# Reading an antibody interface with a head decoration protein

Our target was a head decoration protein from Negativicutes, possibly a single domain of it: MAELVNAINTFTYDNLIGSTEPAAILHNETIVSGSGKLSRGSVLGKITASGKLTLANSTKTDGSQTGNCILAEDVDATSADVVAPVYVTGTFNREALTFGGTDTAAAHEDALRNLNIYLTSIQ

Our starting binder was an antibody Fv, numbered sequentially along each chain: VH: QVQLVQSGAEVKKPGASVKVSCKASGYNFLLDLMHWVRQAPGQGLEWMGRIIIPLGTTKYAPRLQDRVTMTRDTSTSTVYMELSSLRSEDTAVYYCARSLLFNPFYYWGQGTTVTVSS VL: DVVMTQSPLSLPVTLGQPASISCKSSQSLLFNFGENRLHWFQQRPGQSPRRLIYKASNRASGVPDRFSGSGSGTDFTLKISRVEAEDVGVYYCMQEINGKATFGQGTRLEIK

Structure prediction before any mutation:
């Protein structure tokens, strides 16, 4: 008998979730207009003044320079704010994450870990 | 293995409501979304809406948002779709479909036939 | 809302010959980092739909390699290199953006 979580091949299809333990926890959050088209797995930073999210980019100074959460569904926030689910905890494959500018996981991994968002590698 | 088992066929009169259930078996129930899609006889697939299972929050197709309600019961791993004020054009097969970690529509239920006739 | 348009709607094909189905989107489905949010589904007679191709070109697990997807932005194509009897059914493209989905009208593939 295979475990339903690990034996069903569910986690090989998009590679974002790196482990089912601890379980990923979702919140709804607002992605600010002007953020463009963002894919599932985009690392988002929180703009301090508004509390809204945009793609994390270490060159920013508005609060979004620090990774905060991970986008759970594809959004197009080019022309309007979009409310979307985001992961606020869990274990994710770093190779499946995307970032702003020229950032890599190294730029955000410590900040994410402090928020109980853990990065691993694709098995 | 993940399975989606839907409630049985329904025959309804116009103006009534129907509530279709979709029971998931497996660990994945709390990780993802459940979609509802219907298909009228001889017609294509029409997306009705989705529920984010852990949050309970929903989005509905604009054509249906006044009449459709989706809920879940995490204790029984079951999602419900209720369609009110039924019309003959609501006669269709209703499918639940599960995303695997937002991989849309990977698993589909067997379908539930709802017939609306006077 | 994103509108998805398929052509042809009916596709009679001789067994063993290629088939090609077009899907057009009213908006670009090309996202950051080069990924297209377009998926293909097959519905055999009397069965629930199943996913064939995801993100325009990636074959789902268990789908034969005679199925392939291509295209980007607004124009997408599903190809079957050699049609077999088991390929009879209706084929749908679909997009999912902002938590909403839209299917194309469907293409009925038949053996003539």
């Amino acid at each position: 008998m295979a475990e339903l979580v690990n034996a069903i091949n569910t986690f090989t299809y998009d590679n974002l979730i790196g482990s089912t333990e601890p379980a990923a926890i979702l919140h709804n959050e607002t992605i600010v207009s002007g953020s463009g088209k963002l894919s599932r797995g985009s690392v988002l930073g929180k703009i301090t003044a508004s509390g809204k999210l945009t793609l994390a980019n270490s060159t920013k100074t508005d609060g979004s320079q620090t990774g905060n959460c991970i986008l759970a569904e594809d959004v197009d926030a080019t022309s309007a704010d979009v409310v979307a689910p985001v992961y606020v905890t869990g274990t994710f494959n770093r190779e499946a994450l995307t970032f702003g500018g020229t950032d890599t996981a190294a730029a955000h991994e410590d900040a994410l870990r402090n928020l109980n968002i853990y990065l691993t590698s694709i098995q | 293995q993940v399975q989606l088992v839907q409630s049985g066929a329904e025959v309804k009169k116009p103006g009534a409501s129907v509530k279709v259930s979709c029971k998931a078996s497996g660990y994945n129930f709390l990780l993802d979304l459940m979609h509802w899609v219907r298909q009228a006889p001889g017609q294509g697939l029409e997306w009705m809406g989705r529920i984010i299972i852990p949050l309970g929050t929903t989005k509905y197709a604009p054509r249906l948002q006044d009449r459709v309600t989706m809920t879940r019961d995490t204790s029984t791993s079951t999602v419900y779709m209720e369609l009110s004020s039924l019309r003959s054009e609501d006669t269709a097969v209703y499918y639940c479909a599960r995303s695997l970690l937002f991989n849309p529509f990977y698993y589909w239920g067997q379908g539930t036939t709802v017939t609306v006739s006077s | 809302d994103v509108v998805m348009t398929q052509s042809p709607l009916s596709l009679p094909v001789t067994l063993g010959q290629p088939a090609s189905i077009s899907c057009k989107s009213s908006q670009s489905l090309l996202f950051n980092f080069g990924e297209n949010r377009l998926h293909w589904f097959q519905q055999r007679p009397g069965q629930s739909p199943r996913r064939l191709i995801y993100k325009a070109s990636n074959r789902a697990s268990g789908v034969p390699d005679r199925f392939s997807g291509s295209g980007s932005g607004t124009d997408f194509t599903l190809k079957i290199s050699r049609v077999e009897a088991e390929d009879v059914g209706v084929y749908y493209c679909m997009q999912e953006i902002n938590g909403k989905a839209t299917f194309g009208q469907g293409t009925r593939l038949e053996i003539k």

Picture the site as a set of strands and loops. At the start, the heavy chain lay against target Leu26, His27, Asn28 and Pro85. The light chain met target Lys37 through Ser39, along with an acidic stretch from Glu73 to Asp76. All structures and binding effects here were predicted by a model, and experiments might tell a different story.

At each step, a script mutated the best design so far, which I'll call the parent sequence.

## The light-chain loops and heavy-chain CDR3

Step 1 was light-chain Asn32Ser, in CDR1, where the asparagine hydrogen-bonded to the backbone of target Lys37. For this mutation, the model expected binding to fall, and the parent sequence stayed. The variant could not be placed reliably on the target, so I can only suggest that serine was too short to stand in for the amide.

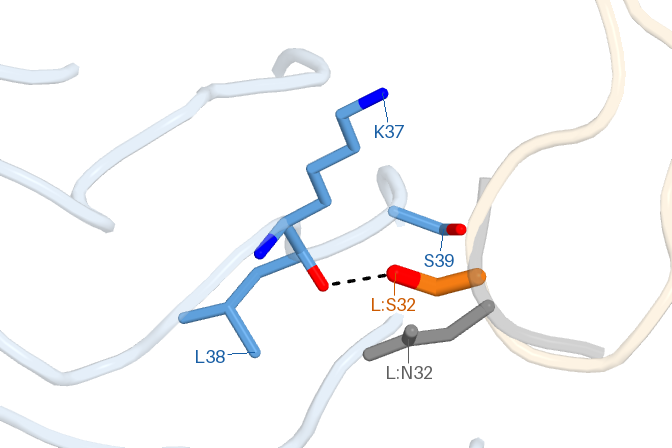
Light-chain Asn32Ser is shown near target Lys37, Leu38 and Ser39, with the old side chain gray, the new one orange and target residues blue. These views use one predicted model apiece and draw its polar contacts as dashes; only those that persist from model to model count as bonds in the text.

Step 2, heavy-chain Phe102Val, changed a CDR3 ring that just grazed target Asp14 and Arg40. The variant's predicted engagement with the target faded, and it was set aside. No dependable structure emerged, and such faint original contacts did little to explain the loss.

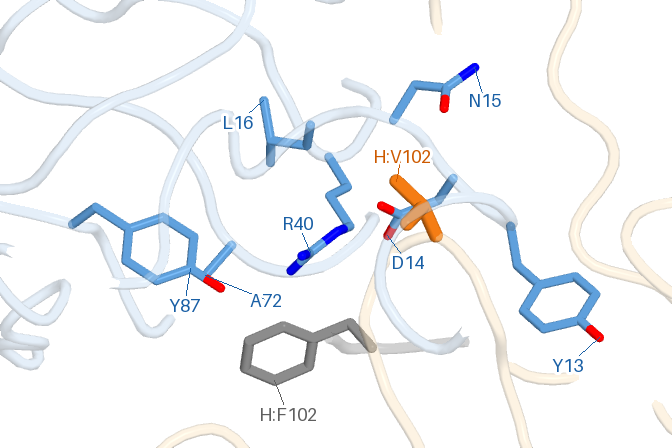
Heavy-chain Phe102Val is laid onto the earlier design's pose, near target Tyr13, Asp14 and Arg40.

Step 3 combined heavy-chain Asn103Arg + heavy-chain Tyr106Asp + light-chain Asn98Ser, all in CDR3 loops. Heavy-chain Asn103 had no lasting contact, while heavy-chain Tyr106 rested on target Tyr13. Light-chain Asn98 hydrogen-bonded to the target backbone at Asp74 and Asp76 and touched target Val82. The binder ended up binding worse in the prediction, so the parent sequence stood. Its placement was uncertain, and we can't blame any single mutation.

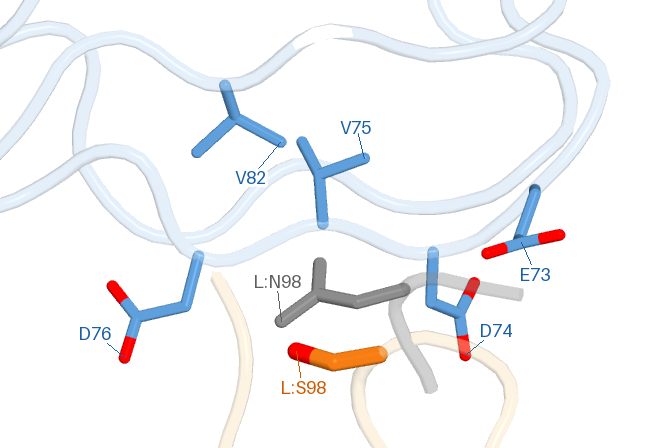
Light-chain Asn98Ser appears beside target Glu73 through Asp76 and Val82.

Step 4 was light-chain Arg37Ser, in CDR1. The arginine hydrogen-bonded to target Ser39 and lay against target Asp74, forming a salt bridge. Set against the parent sequence, this variant was predicted to be a far stronger binder, and it became the new parent sequence.

The serine hydrogen-bonded to target Asp74, and the antibody shifted. Heavy-chain Lys59 now bonded to the backbone of target Val83, while heavy-chain Leu100 and Leu101 met target Asn6 and Thr10. Perhaps the bulky arginine had obstructed a better overall fit, costing more than its salt bridge was worth.

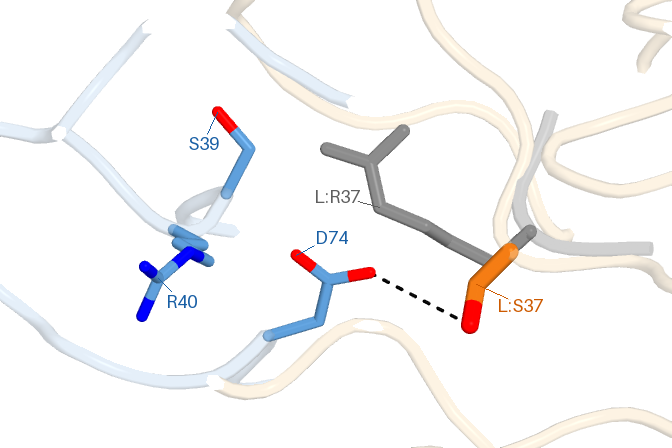
Light-chain Arg37Ser is drawn with target Ser39, Arg40 and Asp74.

## The heavy-chain loops

Step 5, heavy-chain Tyr27Phe, removed the hydroxyl from a CDR1 residue that brushed target Glu3 and Asn6. The model expected binding to hold, and the parent sequence was kept. The phenylalanine found no regular partner. Heavy-chain CDR3 gained contact with target Phe11 but lost packing against target Asn6, Tyr13 and Glu73, an exchange that apparently mattered little.

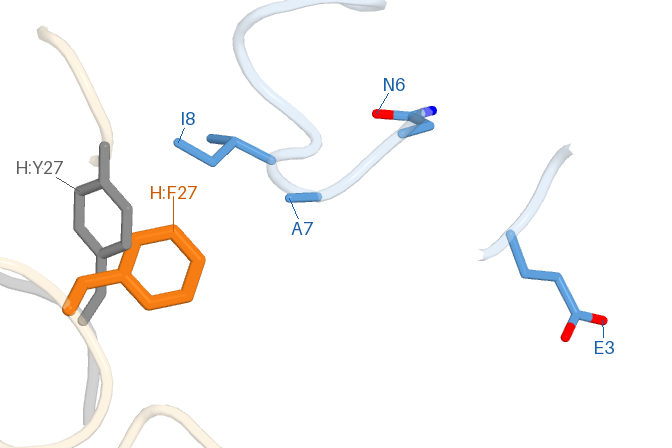
Heavy-chain Tyr27Phe is shown with target Glu3, Asn6, Ala7 and Ile8.

Step 6 was heavy-chain Pro54Gln, at a CDR2 proline that only skimmed target Leu26. Predicted engagement remained steady, so the mutation was not carried forward. The glutamine hydrogen-bonded to the backbone of target Ala24 and Leu26 and lay against target Ile25 and Leu26. The antibody moved, picking up target Leu16 and Tyr87 but giving up the heavy-chain contacts gained in step 4. Those gains and losses may have cancelled.

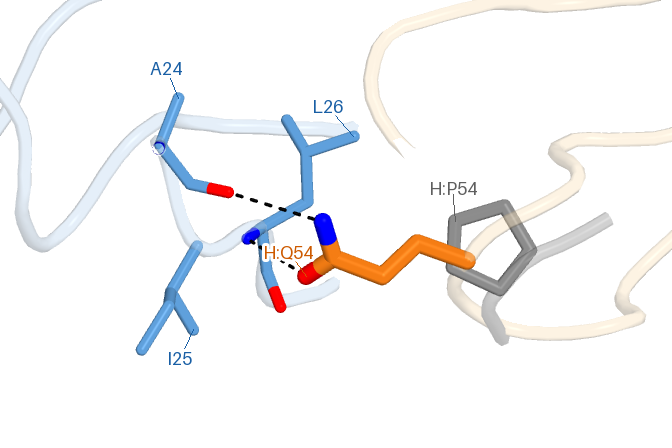
Heavy-chain Pro54Gln appears alongside target Ala24, Ile25 and Leu26.

Step 7 brought heavy-chain Leu33Phe + Pro54Gln + Tyr106Asp. The CDR1 leucine had no consistent contact, the proline skimmed target Leu26, and the tyrosine by now hydrogen-bonded to target Asn9. As for this combination, the binder ended up with better predicted binding, and all three mutations entered the parent sequence.

The phenylalanine settled against target Leu26, Glu73 and Pro85, the glutamine again bonded to the backbone of target Ala24 and Leu26, and the aspartate had no stable partner. The antibody shifted, again shedding the heavy-chain contacts from step 4. A larger ring plausibly filled space over a largely nonpolar patch. Still, the glutamine alone had made no clear difference and the other mutations were never isolated, so the credit belongs to the group.

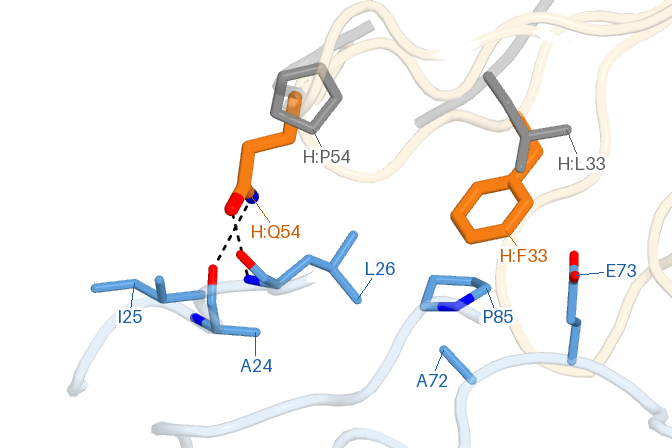
Heavy-chain Leu33Phe + Pro54Gln is shown with target Ala24, Leu26, Glu73 and Pro85.

## In and around the CDR1 loops

Step 8, light-chain Phe33Asn, replaced a CDR1 ring that leaned on target Thr98. Compared with the parent sequence, the variant was a stronger binder in the model, and it was carried forward. The asparagine touched and hydrogen-bonded to target Ser39. As the antibody resettled, heavy-chain Lys59 regained the backbone of target Val83, and heavy-chain Phe102 met target Glu73 and Asp74. A small amide probably suited this polar spot, though the shift may also have contributed.

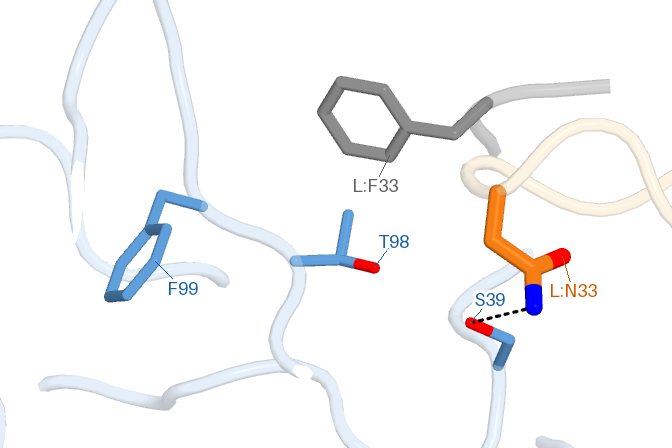
Light-chain Phe33Asn is drawn beside target Ser39, Thr98 and Phe99.

Step 9 was heavy-chain Leu31Met, at a CDR1 residue that scarcely reached target Ala24. Here the model expected binding to hold, and the leucine stayed. Methionine made the same glancing contact, suggesting that either nonpolar side chain could serve at this edge.

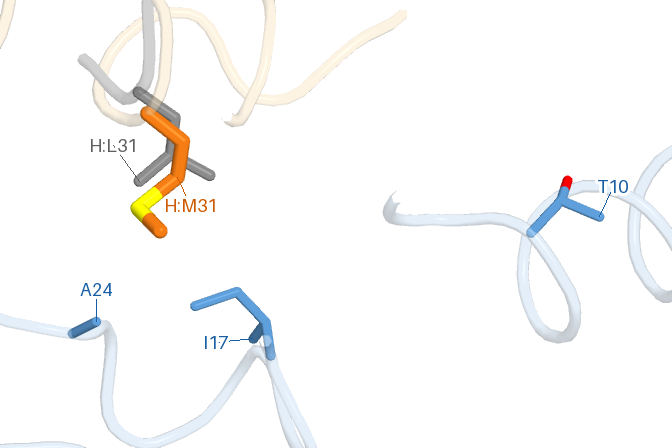
Heavy-chain Leu31Met appears with target Thr10, Ile17 and Ala24.

Step 10 combined heavy-chain Thr57Leu + light-chain Asn32Ser + light-chain Glu96Ser. The CDR2 threonine hydrogen-bonded to target Asn28, and the CDR3 glutamate sat near the like charge of target Glu73. The asparagine now paired backbone to backbone with target Lys37, touched target Leu38, and hydrogen-bonded to target Ser39 and Ser42. The variant's computed engagement faded, and it was dropped.

The leucine touched target Asn28 without a hydrogen bond, light-chain Ser32 bonded only to target Lys37, and light-chain Ser96 grazed target Asp74. Heavy-chain contacts with target His27 and Val83 were among the other losses. The missing hydrogen bonds may have outweighed any relief of charge repulsion, but this step couldn't separate the effects.

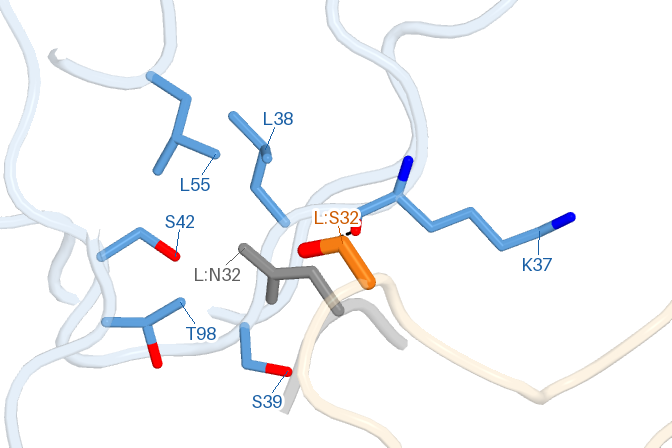
Light-chain Asn32Ser is shown among target Lys37, Leu38, Ser39 and Ser42.

Step 11, light-chain Leu30Gln, changed a CDR1 leucine in faint contact with target Lys37. The binder ended up with about the same predicted binding, leaving the parent sequence in place. The glutamine's contact was equally faint, so polarity here probably mattered little.

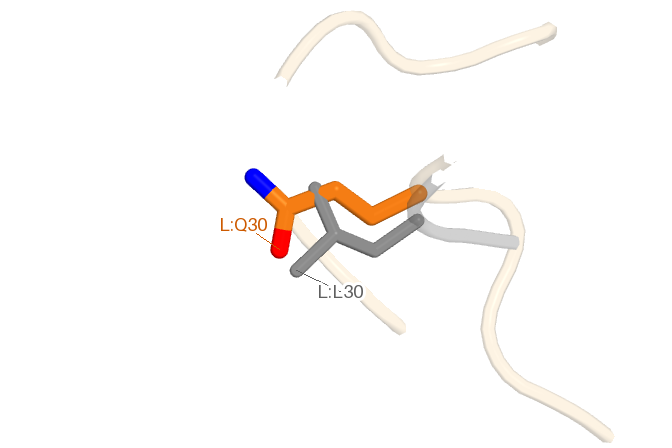
Light-chain Leu30Gln is shown with no target residue close enough to be drawn.

Step 12 was light-chain Asn32Ser alone, with the asparagine now engaging target Lys37, Leu38, Ser39 and Ser42. Set against the parent sequence, the variant was a weaker predicted binder, and the asparagine stayed.

Serine held the backbone of target Lys37 but lost the other partners. The antibody shifted, bringing light-chain Asn33 to target Thr98 while the heavy chain lost its bond to target Val83 and its packing on target Glu73 and Asp74. Together with step 1, this suggested that the amide's reach helped seat the antibody.

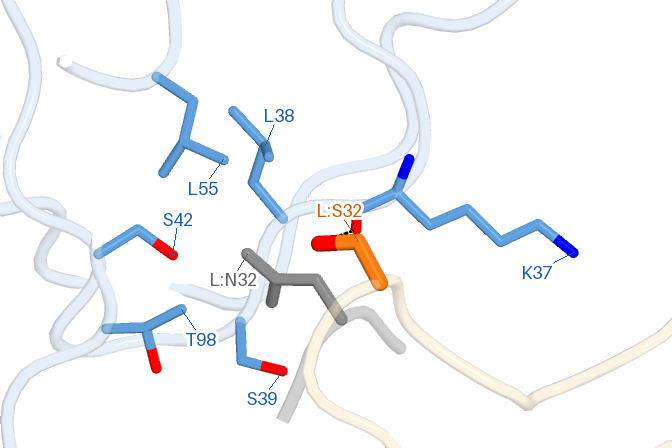
Light-chain Asn32Ser is drawn with target Lys37 through Ser39, Ser42, Leu55 and Thr98.

## The CDR3 loops and the light-chain rim

Step 13 was heavy-chain Asn103Asp, at a CDR3 residue now resting against target Tyr13. For this mutation, the model expected no real change in binding, and the parent sequence stood. Aspartate kept that contact, although heavy-chain Phe102 slipped off target Asp74. The similar shape was presumably enough, whatever the charge.

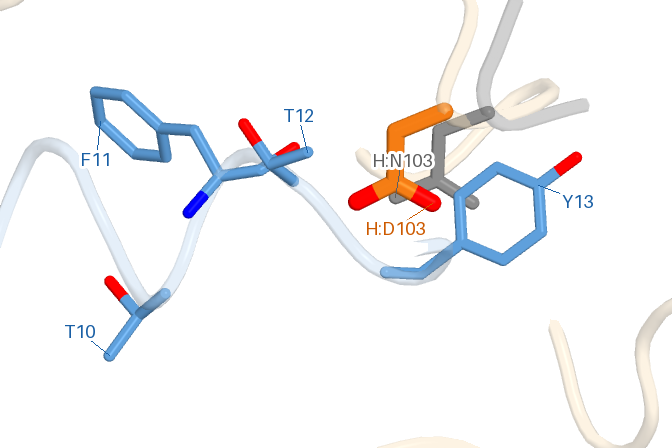
Heavy-chain Asn103Asp appears near target Thr10 through Tyr13.

Step 14, heavy-chain Phe102Asp, replaced the ring now lying against target Arg40, Glu73 and Asp74. Modelled engagement remained steady, and the phenylalanine was retained. The aspartate formed a salt bridge with target Arg40 and a backbone hydrogen bond to target Asp14, but also pressed against that residue's negative charge. The new attraction may have balanced the repulsion and lost packing. Valine, in step 2, could offer no salt bridge, though it was also tried in a different parent sequence.

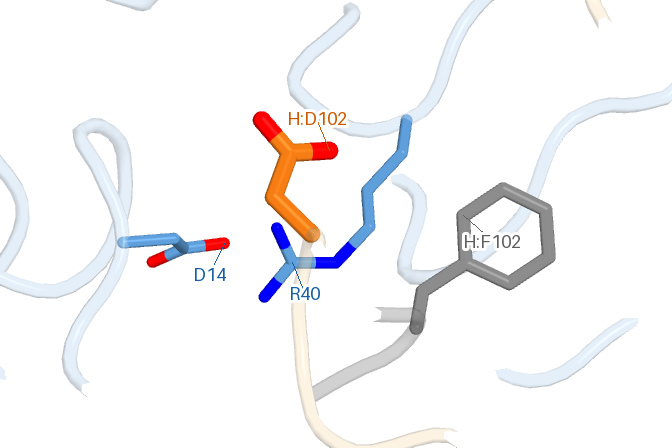
Heavy-chain Phe102Asp is shown with target Asp14 and Arg40, the old binder laid onto the new pose.

Step 15 was light-chain Asn98Lys. This CDR3 asparagine hydrogen-bonded to the backbone of target Asp74 and Asp76 and nestled against target Asp76 and Val82. The binder ended up binding far worse in the prediction, and the variant was discarded.

Lysine kept only the packing against target Asp76. The antibody moved, and the heavy chain lost contacts with target Asn28, Arg40 and Val83. You might expect a positive charge to suit an acidic stretch, but this spot seemed to need a compact residue that could pair with the backbone.

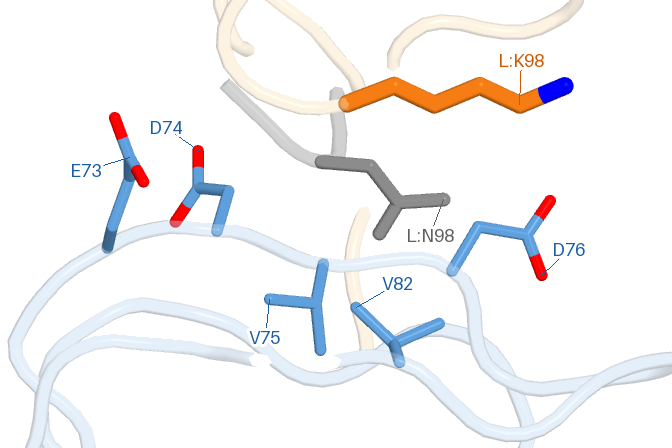
Light-chain Asn98Lys is drawn beside target Glu73 through Asp76 and Val82.

Step 16, light-chain Ile97Tyr, changed the neighboring residue, which leaned on target Asp76. Against the parent sequence, the variant was predicted to be an equivalent binder, and isoleucine stayed. Tyrosine covered target Asp74 as well as Asp76, and light-chain Glu96 no longer sat close to target Glu73. Why that brought no benefit, the contacts didn't reveal.

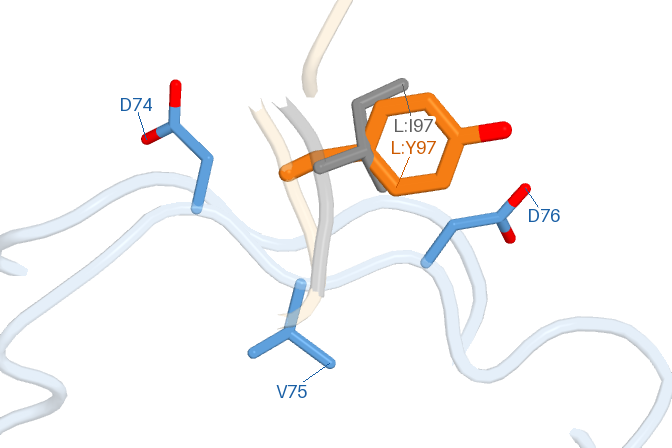
Light-chain Ile97Tyr appears with target Asp74, Val75 and Asp76.

Step 17 was light-chain Ser28Gly, at a CDR1 serine that by now only brushed target Lys37. The model expected binding to hold, and the parent sequence was unchanged. Glycine hydrogen-bonded to target Lys37 through its own backbone, so the side chain was probably dispensable.

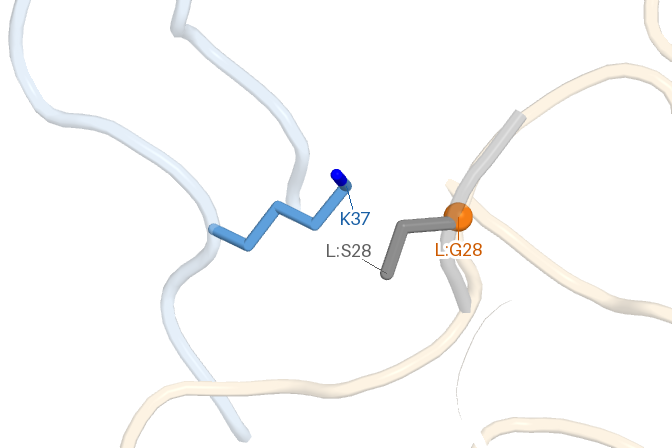
Light-chain Ser28Gly is shown next to target Lys37.

## The whole interface

The best design was the one from step 8, predicted to bind far better than the start. It carried heavy-chain Leu33Phe + Pro54Gln + Tyr106Asp and light-chain Phe33Asn + Arg37Ser.

Here is its sequence: VH: QVQLVQSGAEVKKPGASVKVSCKASGYNFLLDFMHWVRQAPGQGLEWMGRIIIQLGTTKYAPRLQDRVTMTRDTSTSTVYMELSSLRSEDTAVYYCARSLLFNPFDYWGQGTTVTVSS VL: DVVMTQSPLSLPVTLGQPASISCKSSQSLLFNNGENSLHWFQQRPGQSPRRLIYKASNRASGVPDRFSGSGSGTDFTLKISRVEAEDVGVYYCMQEINGKATFGQGTRLEIK

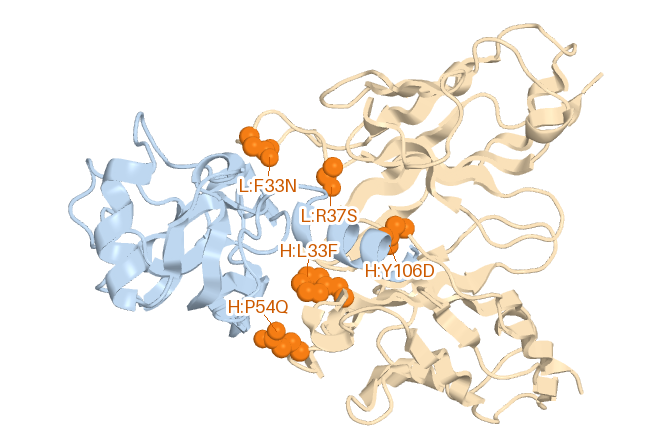
The whole final complex is shown with the target pale blue, the binder pale orange and the side chains that differ from the start as orange spheres.

So what did this target want? On the light chain, the predictions favored compact polar residues. Light-chain Asn98 followed the target backbone at Asp74 and Asp76, light-chain Asn32 and Asn33 engaged the region around target Ser39, and light-chain Ser37 bonded to target Asp74. Light-chain Phe31, never varied, bridged those two target stretches.

On the heavy chain, they favored a combination: aromatic Phe33 over target Leu26 and Pro85, the amide of Gln54 along the target backbone, and Asp106 with no lasting contact. Heavy-chain Arg50 paired with target Glu73, and heavy-chain Thr57 with target Asn28, though neither was tested alone. Heavy-chain position 102 accepted a ring or an acid beside target Arg40, and the rim tolerated several substitutions.

The predictions argued against arginine at light-chain 37, phenylalanine at light-chain 33, serine at light-chain 32 and, at least in the starting design, valine at heavy-chain 102. Even beside the target's acidic stretch, they strongly preferred a well-placed amide to a lysine at light-chain 98.